# Minibinder design against RsfS

The target was ribosomal silencing factor RsfS from a Clostridiales bacterium.

Target sequence: MNEAISRGYNDNEQYAKLPSLSGTSPQELAEALRDILDQKKGRDIRVLFVADKTPIADYFVLCTGTSTTQIKGLTDELEYRTGLRGLPPLVIEGRGNGSWVLLDFGSVIVHIFSQQAREFYNLDKLYGPAEAENITETDTKAEETK

Starting binder sequence: GISREILKSDLQIVLHPLKPGITLEELKKGEINPSPEAVEYVLRYLERMIEFSRRKLREAEEEGDEEEAEFWREAVEELREIERIVERLR

The two are predicted to dock like this:
């Protein structure tokens, strides 16, 4: 059987052949991390530019997992794929917590939350852009009065 | 207002490697036993936050914005206190 013809899908071979993430720009890294989370069905994925608000990173990538099992699976997939692409996370914390896992890639920090933790910590509003199209969401959030 | 909430949120994020969701009260009690690697990573981020806050303080002083300057002065003091507490976990 010709290897080129049967060189179809294999998760390890597919991901290991992608360009290295080492040395990519912070934006390119954030987008790659977003893509991995999307492929693993993470919910409400947002890439936020935060360098103008905080010194701790250039970007946050926010994601919601629907269960502790999915949060673990999303975390494991990020670690696995980025490791194959030359940029394993510097720190992963909160794996056993089930509500908030943090993965620090240097210029980009990924936050995987339960829905409840996502709403409680509210990084979307704190670090997100001030958008004119937030009128509906802003009206709802403004009733909580901050 | 939003700067204060961001500072609080930054601290929650930065302190996460010590213990997820740790409060300042828990940190001050010192009844946690984080890895040496977690301590060093947290100290590195705290120093970045202190440097950022000092720059913001200088900018506010140069602009004559007394309210903003007082905020950042208090932020520097709080961050340095937290840094000292984390250093004791070494």
């Amino acid at each position: 059987m010709n290897e080129a013809i049967s060189r179809g899908y294999n998760d390890n071979e597919q991901y290991a052949k992608l360009p290295s993430l080492s040395g990519t720009s912070p934006q390119e890294l954030a987008e790659a991390l977003r893509d991995i989370l999307d492929q693993k069905k993470g919910r409400d994925i947002r890439v936020l530019f935060v360098a103008d608000k905080t010194p701790i990173a250039d970007y946050f990538v926010l994601c919601t997992g629907t269960s502790t099992t999915q949060i673990k699976g999303l975390t494991d997939e990020l670690e696995y794929r980025t490791g194959l692409r030359g940029l394993p996370p510097l720190v992963i914390e909160g794996r056993g917590n089930g509500s908030w896992v943090l993965l620090d890639f240097g210029s980009v920090i990924v936050h995987i939350f339960s829905q409840q933790a996502r709403e409680f910590y509210n990084l979307d509003k704190l670090y997100g852009p001030a958008e004119a199209e937030n009128i509906t969401e802003t009206d709802t959030k403004a009733e909580e009065t901050k | 207002g939003i700067s204060r909430e961001i500072l609080k949120s930054d601290l929650q994020i930065v302190l996460h490697p010590l213990k997820p969701g740790i409060t300042l009260e828990e940190l001050k009690k010192g009844e946690i036993n984080p890895s040496p690697e977690a301590v060093e990573y947290v100290l590195r981020y705290l120093e970045r936050m202190i440097e950022f806050s000092r720059r913001k303080l200088r900018e506010a002083e140069e602009e004559g914005d007394e309210e903003e300057a007082e905020f950042w002065r208090e932020a520097v003091e709080e961050l340095r206190e937290i840094e000292r507490i984390v250093e004791r976990l070494r």

Every structure and binding outcome described here came from computation rather than experiment.

## Design 1

When binder isoleucine 13 was mutated to aspartate, the predicted complex was far weaker than with the starting design. Ile13, on helix 1, had nestled among target Ile56, Phe60, Trp100, His111, Leu123 and Tyr127. The mutant could not be placed reliably, probably because this largely hydrophobic pocket disfavored a buried charge.

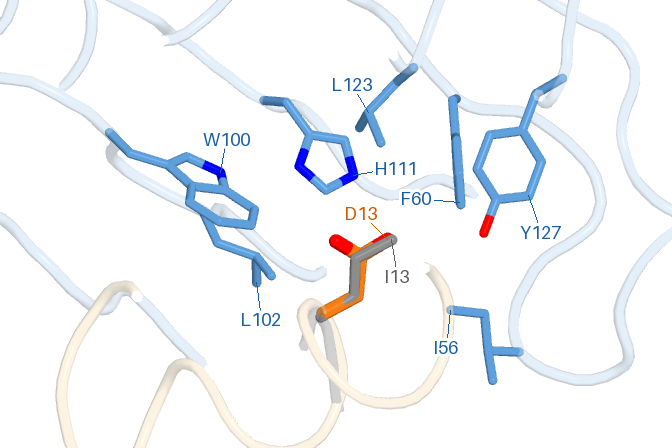
Isoleucine 13 (gray) to aspartate (orange), with target residues including Ile56, Phe60 and Trp100 in blue. In every panel, a dashed line is a polar contact in that particular model; a bond that most other predictions lack is treated as absent in the text.

## Design 2

The predicted affinity of the phenylalanine 52 to isoleucine variant sank below the running best. Both side chains rested on target Pro55 from binder helix 3, but a flat aromatic face may have suited the proline ring better.

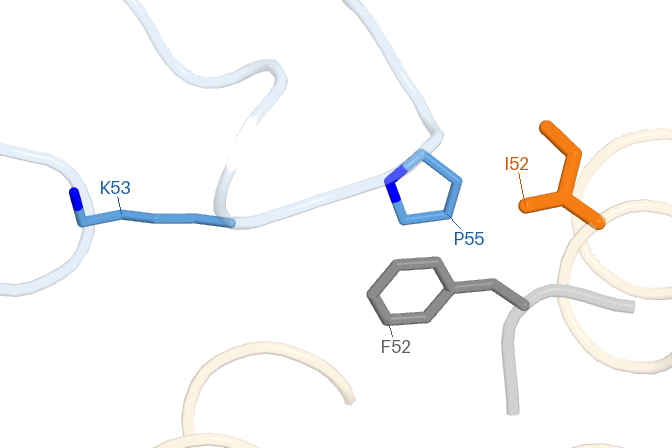
Phenylalanine 52 to isoleucine, beside target Lys53 and Pro55.

## Design 3

In the histidine 16 to tyrosine variant, the modelled interaction was greatly strengthened. This helix 1 residue still lay against target Glu93, Trp100 and Leu102, and added a hydrogen bond to the Trp100 backbone. Tyrosine's longer reach and hydroxyl plausibly explained the gain, and the design became the running best.

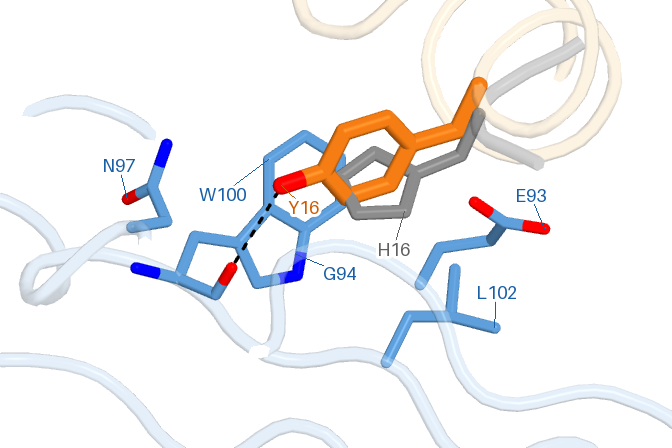
Histidine 16 to tyrosine, near target Glu93, Trp100 and Leu102.

## Design 4

The tyrosine 16 to methionine variant was expected to show weaker binding than the running best. Methionine kept the packing on target Glu93, Trp100 and Leu102 but lost the backbone hydrogen bond, suggesting that flexible hydrophobic bulk was an incomplete substitute.

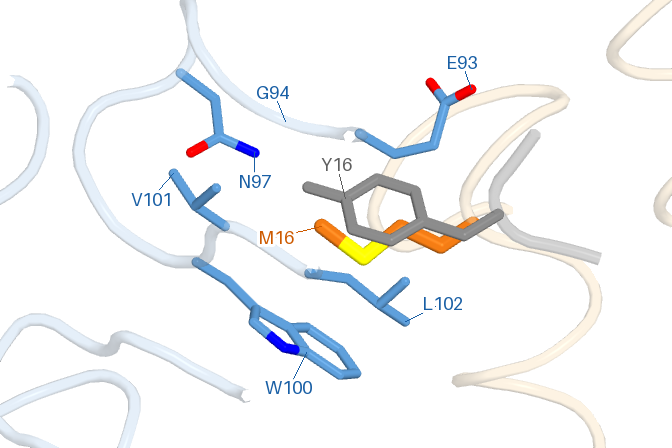
Tyrosine 16 to methionine, near target Glu93, Trp100 and Leu102.

## Design 5

Proline 17 to lysine was evaluated, and this binder was predicted to bind about as strongly as the running best. On helix 1, lysine traded proline's contact with target Glu93 for Val91, Leu102 and a salt bridge to Asp104. The new contacts brought no clear benefit, and proline stayed.

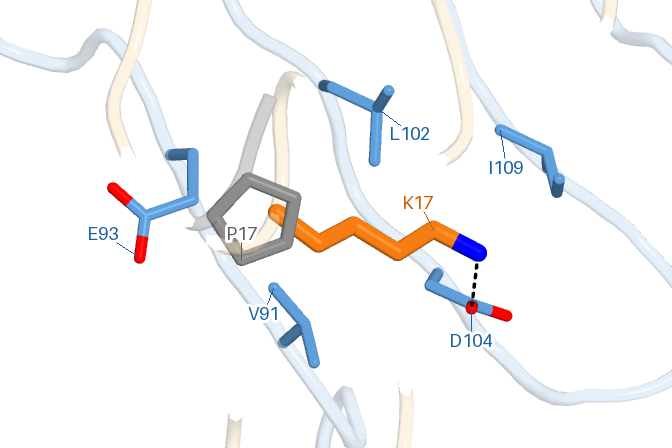
Proline 17 to lysine, near target Val91, Glu93 and Asp104.

## Design 6

Given glutamate 5 to glycine and isoleucine 13 to serine, the model expected greatly diminished binding. No dependable bound arrangement emerged. On helix 1, Glu5 had touched target Leu126, and Ile13 had filled the hydrophobic pocket. Serine may have underfilled that pocket and glycine loosened the helix, but their effects were not separated.

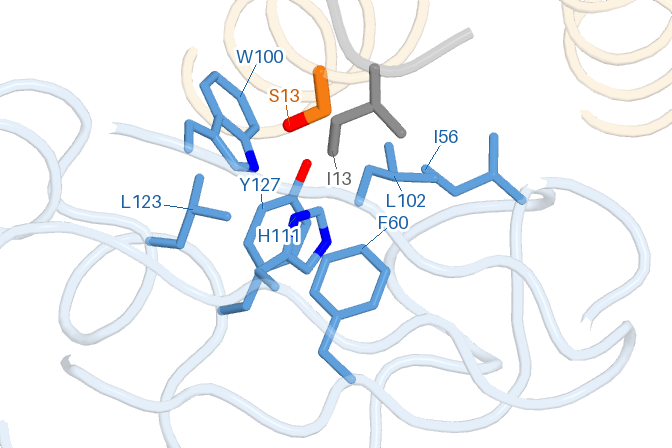
Isoleucine 13 to serine, among target Ile56, Phe60 and Trp100.

## Design 7

When glutamate 5 to aspartate and tyrosine 41 to arginine were introduced, the predicted complex was about as tight as the running best. Binder Asp5 only grazed target Leu126. On helix 3, Arg41 stayed against target Val91 and replaced tyrosine's hydrogen bond to Asp104 with a possibly compensating salt bridge to Glu93. Neither mutation was kept.

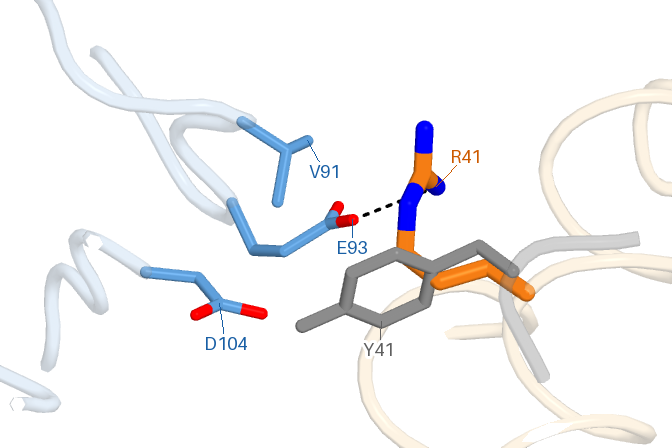
Tyrosine 41 to arginine, near target Val91, Glu93 and Asp104.

## Design 8

With glutamine 12 to glutamate and tyrosine 41 to proline, computed affinity sank far below the running best. Binder residue 12, on helix 1, loosened its contact with target Tyr121, while binder Pro41 kept target Val91 but lost Asp104. Proline may also have strained helix 3, though either mutation could have contributed.

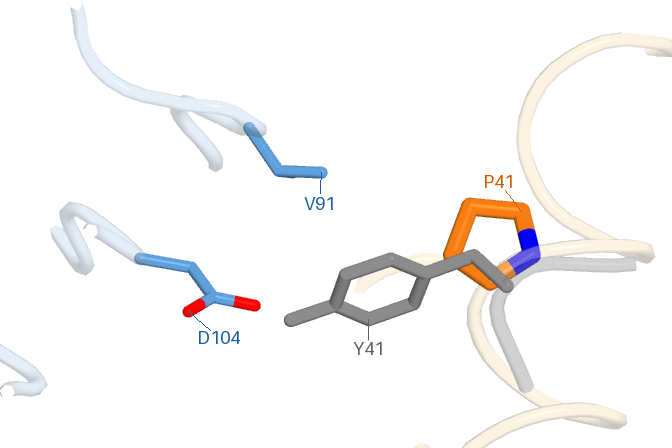
Tyrosine 41 to proline, beside target Val91 and Asp104.

## Design 9

In the tyrosine 16 to leucine variant, the modelled interaction was greatly weakened. Leucine still met target Glu93 and Leu102 but neither packed against nor hydrogen bonded to Trp100. Methionine had retained that packing and cost less, suggesting that reaching Trp100 mattered.

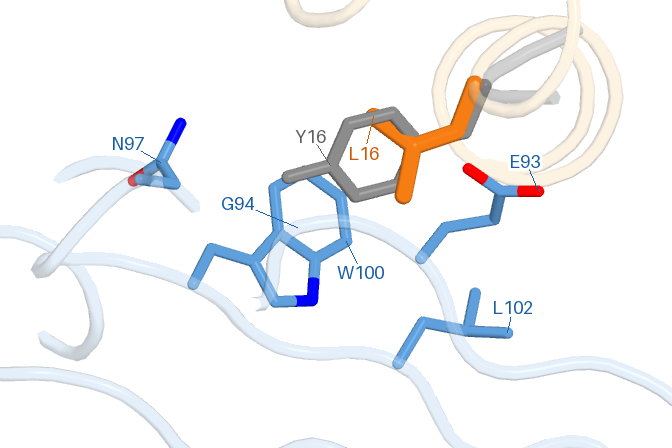
Tyrosine 16 to leucine, near target Glu93, Trp100 and Leu102.

## Design 10

The aspartate 10 to alanine variant was expected to bind more weakly than the running best. From helix 1, Asp10 had hydrogen bonded to target Thr54 and Tyr127 and leaned on Ile56. Alanine merely brushed them, apparently removing a polar anchor beside the pocket.

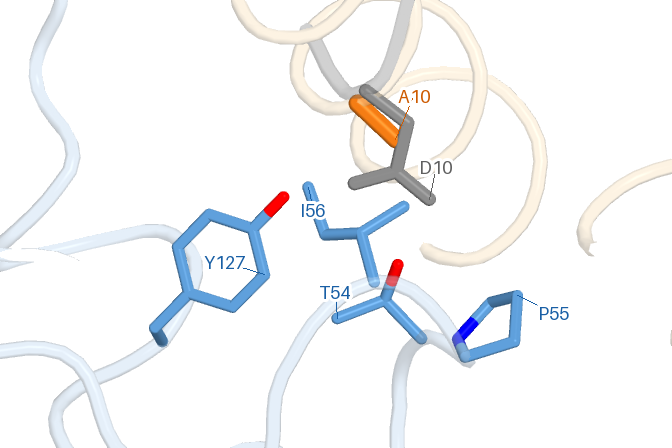
Aspartate 10 to alanine, near target Thr54, Ile56 and Tyr127.

## Design 11

Tyrosine 41 to aspartate and phenylalanine 52 to histidine were evaluated together, and predicted binding was far weaker than the running best. Binder His52 still rested on target Pro55. Binder Asp41 lost the hydrogen bond to target Asp104 and sat near target Glu93, so repulsion between carboxylates was one plausible contributor.

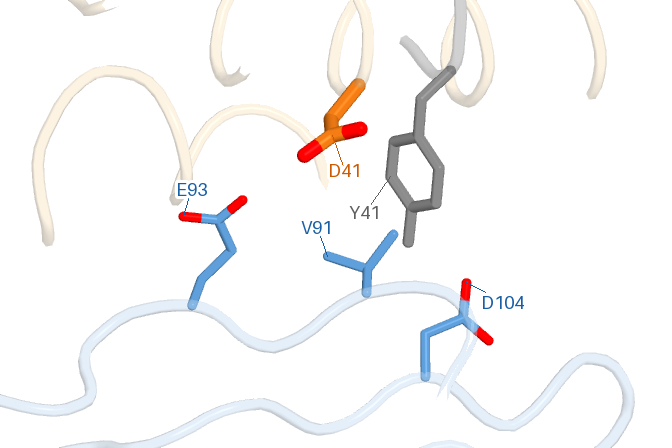
Tyrosine 41 to aspartate, near target Val91, Glu93 and Asp104.

## Design 12

Given tyrosine 45 to lysine and phenylalanine 52 to tryptophan, both on helix 3, the model expected improved binding. Tyr45 had touched target Ile56 and hydrogen bonded to Asp104. Lysine kept the Ile56 contact, hydrogen bonded to its backbone and formed a salt bridge with Asp104. Tryptophan's broader ring spread from target Pro55 onto Asp52, Lys53 and Thr54 in the same loop. Either change could have helped, and both entered the running best.

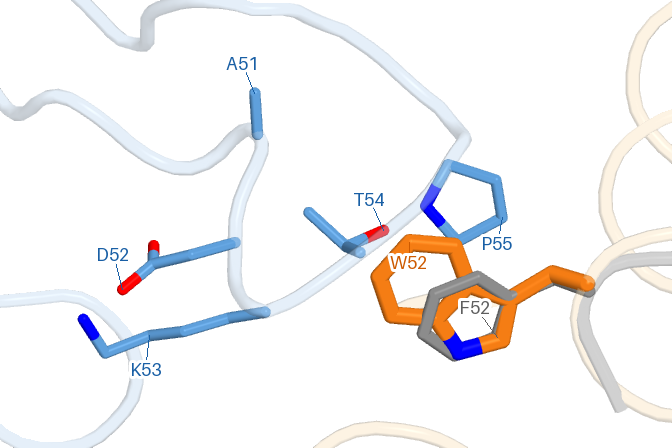
Phenylalanine 52 to tryptophan, beside target Asp52, Lys53, Thr54 and Pro55.

## Design 13

When glutamate 5 to arginine and tyrosine 41 to phenylalanine were introduced, the predicted complex was weaker. Binder Arg5 drew closer to target Leu126 and formed salt bridges with Asp139 and Glu143. Binder Phe41 kept its packing but could not hydrogen bond to target Asp104. That loss may have outweighed the new charge pairs, although neither mutation was tested alone.

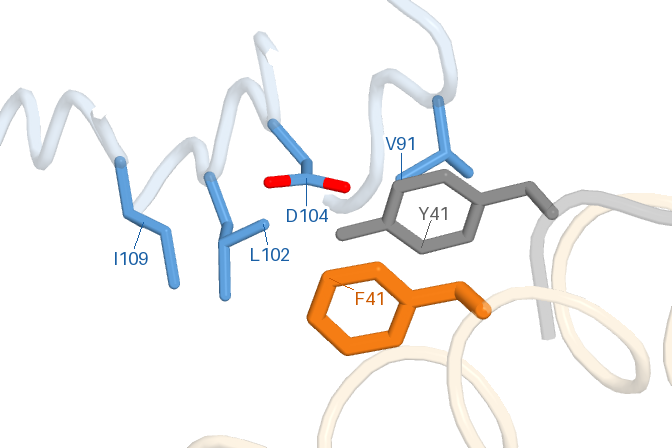
Tyrosine 41 to phenylalanine, near target Val91 and Asp104.

## Design 14

The computed affinity of the methionine 49 to aspartate variant fell below the running best. Met49, on helix 3, had covered target Pro55 and Ile56. Short, charged aspartate hardly reached them and presumably suited this nonpolar surface poorly.

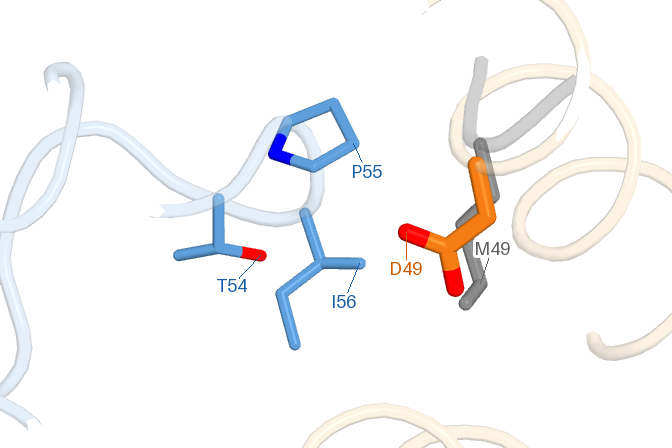
Methionine 49 to aspartate, beside target Thr54, Pro55 and Ile56.

## Design 15

In the variant combining aspartate 10 to isoleucine and tyrosine 16 to valine, the modelled interaction was weakened. Binder Ile10 kept a backbone hydrogen bond with target Tyr127 but lost the side-chain bonds to Thr54 and Tyr127. Binder Val16 still touched target Trp100 and Leu102, without tyrosine's bonds to Asn97 and Trp100. Polar losses at either site could have been responsible.

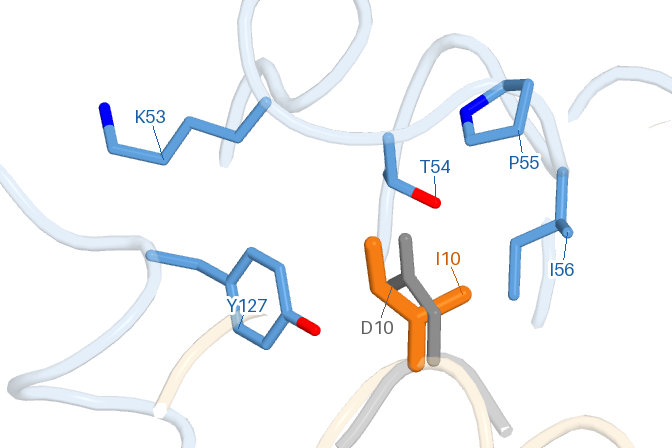
Aspartate 10 to isoleucine, near target Thr54, Ile56 and Tyr127.

## Design 16

The variant with tyrosine 41 to aspartate and lysine 45 to proline was expected to show weaker binding than the running best. Binder Asp41 again brought negative charge near target Glu93, while binder Pro45 lost lysine's hold on target Ile56 and Asp104. Repulsion, lost bonds and helix distortion were all possible causes.

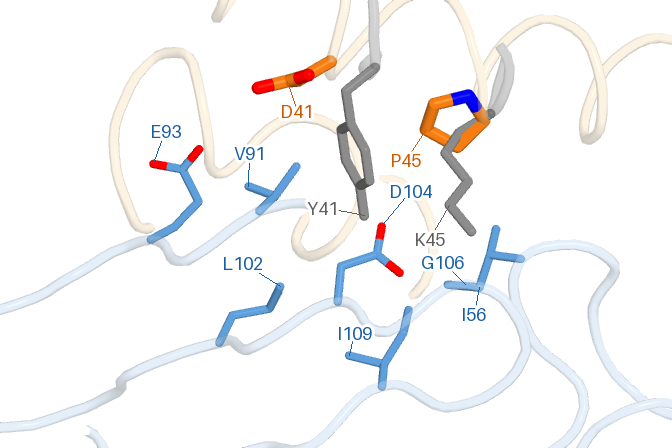
Tyrosine 41 to aspartate and lysine 45 to proline, near target Ile56, Glu93 and Asp104.

## Design 17

Aspartate 10 to valine and lysine 45 to phenylalanine were evaluated, and this binder was predicted to bind far more weakly than the running best. Both residues still touched target Ile56. However, valine gave up the hydrogen bonds to target Thr54 and Tyr127, and phenylalanine lost the Ile56 backbone bond and Asp104 salt bridge. Nonpolar packing apparently could not replace these interactions.

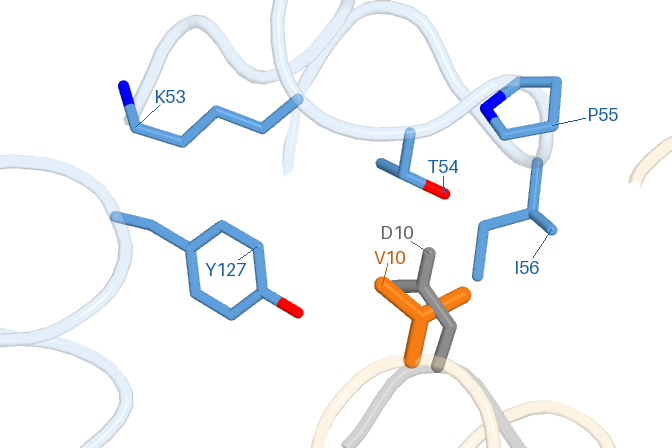
Aspartate 10 to valine, near target Thr54, Ile56 and Tyr127.

## Design 18

Given tyrosine 16 to phenylalanine and lysine 45 to glutamate, the model expected greatly diminished binding. Binder Phe16 retained its ring packing but, lacking a hydroxyl, lost the bonds to target Asn97 and Trp100. Binder Glu45 faced target Asp104 with a like charge, probably turning attraction into repulsion. Each mutation's share remained unresolved.

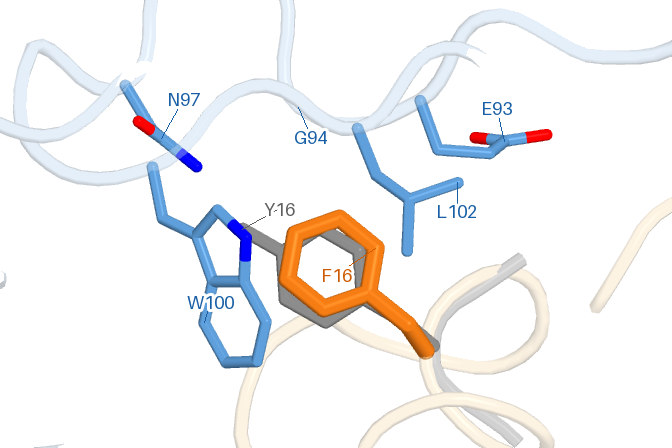
Tyrosine 16 to phenylalanine, near target Glu93, Asn97 and Trp100.

## Design 19

When proline 17 to tyrosine was introduced, predicted binding was about the same as the running best. Proline had only skimmed target Val91 and Glu93, whereas tyrosine lay against Val91, Leu102 and Asp104 and hydrogen bonded to Asp104. The contacts did not explain the lack of gain, and proline was retained.

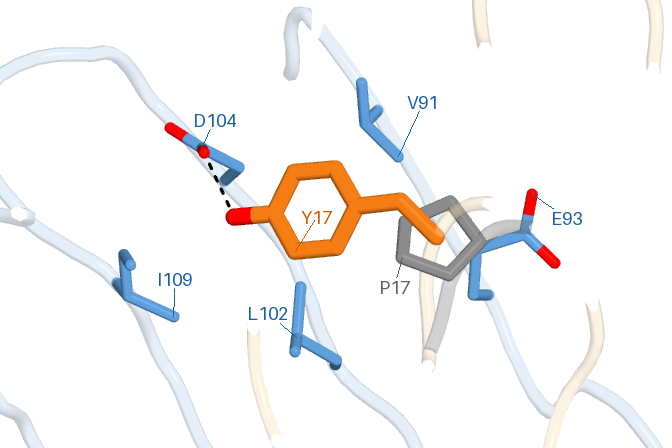
Proline 17 to tyrosine, near target Val91, Leu102 and Asp104.

## The final design and what RsfS wants

Design 12 was the best overall, with predicted binding far stronger than at the start. It carried histidine 16 to tyrosine, tyrosine 45 to lysine and phenylalanine 52 to tryptophan.

Final binder sequence: GISREILKSDLQIVLYPLKPGITLEELKKGEINPSPEAVEYVLRKLERMIEWSRRKLREAEEEGDEEEAEFWREAVEELREIERIVERLR

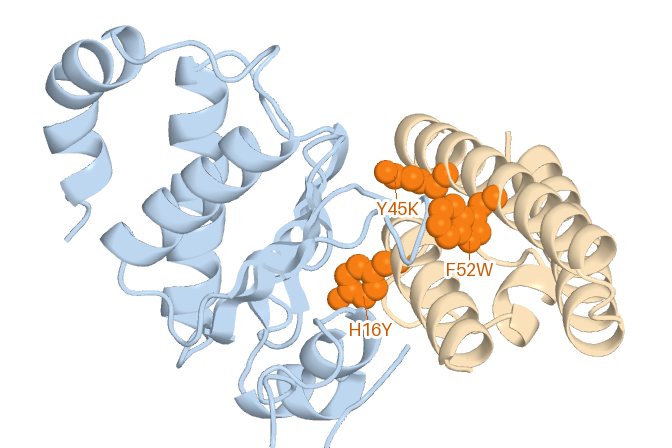
The final complex, with the target pale blue, the binder pale orange and side chains that differ from the start as orange spheres.

On binder helix 1, the predictions favored hydrophobic Ile13 in the pocket around target Phe60 and Trp100. Flanking it, they favored side chains able to hydrogen bond: Asp10 for target Thr54 and Tyr127, and aromatic Tyr16 for target Trp100 and Asn97.

On binder helix 3, they favored hydrogen bond donors or positive charge at positions 41 and 45, facing target Glu93 and Asp104. Nonpolar Met49 and a large aromatic at 52 suited the target loop around Pro55, although Lys45 and Trp52 were only introduced as a pair.

The predictions disfavored small polar residues at binder position 13 and nonpolar replacements at 10 or 16. Designs with acidic residues at 41, 45 or 49, or proline at 41 or 45, also fared worse, though most carried another mutation. Extra contacts from position 17 offered no clear predicted gain.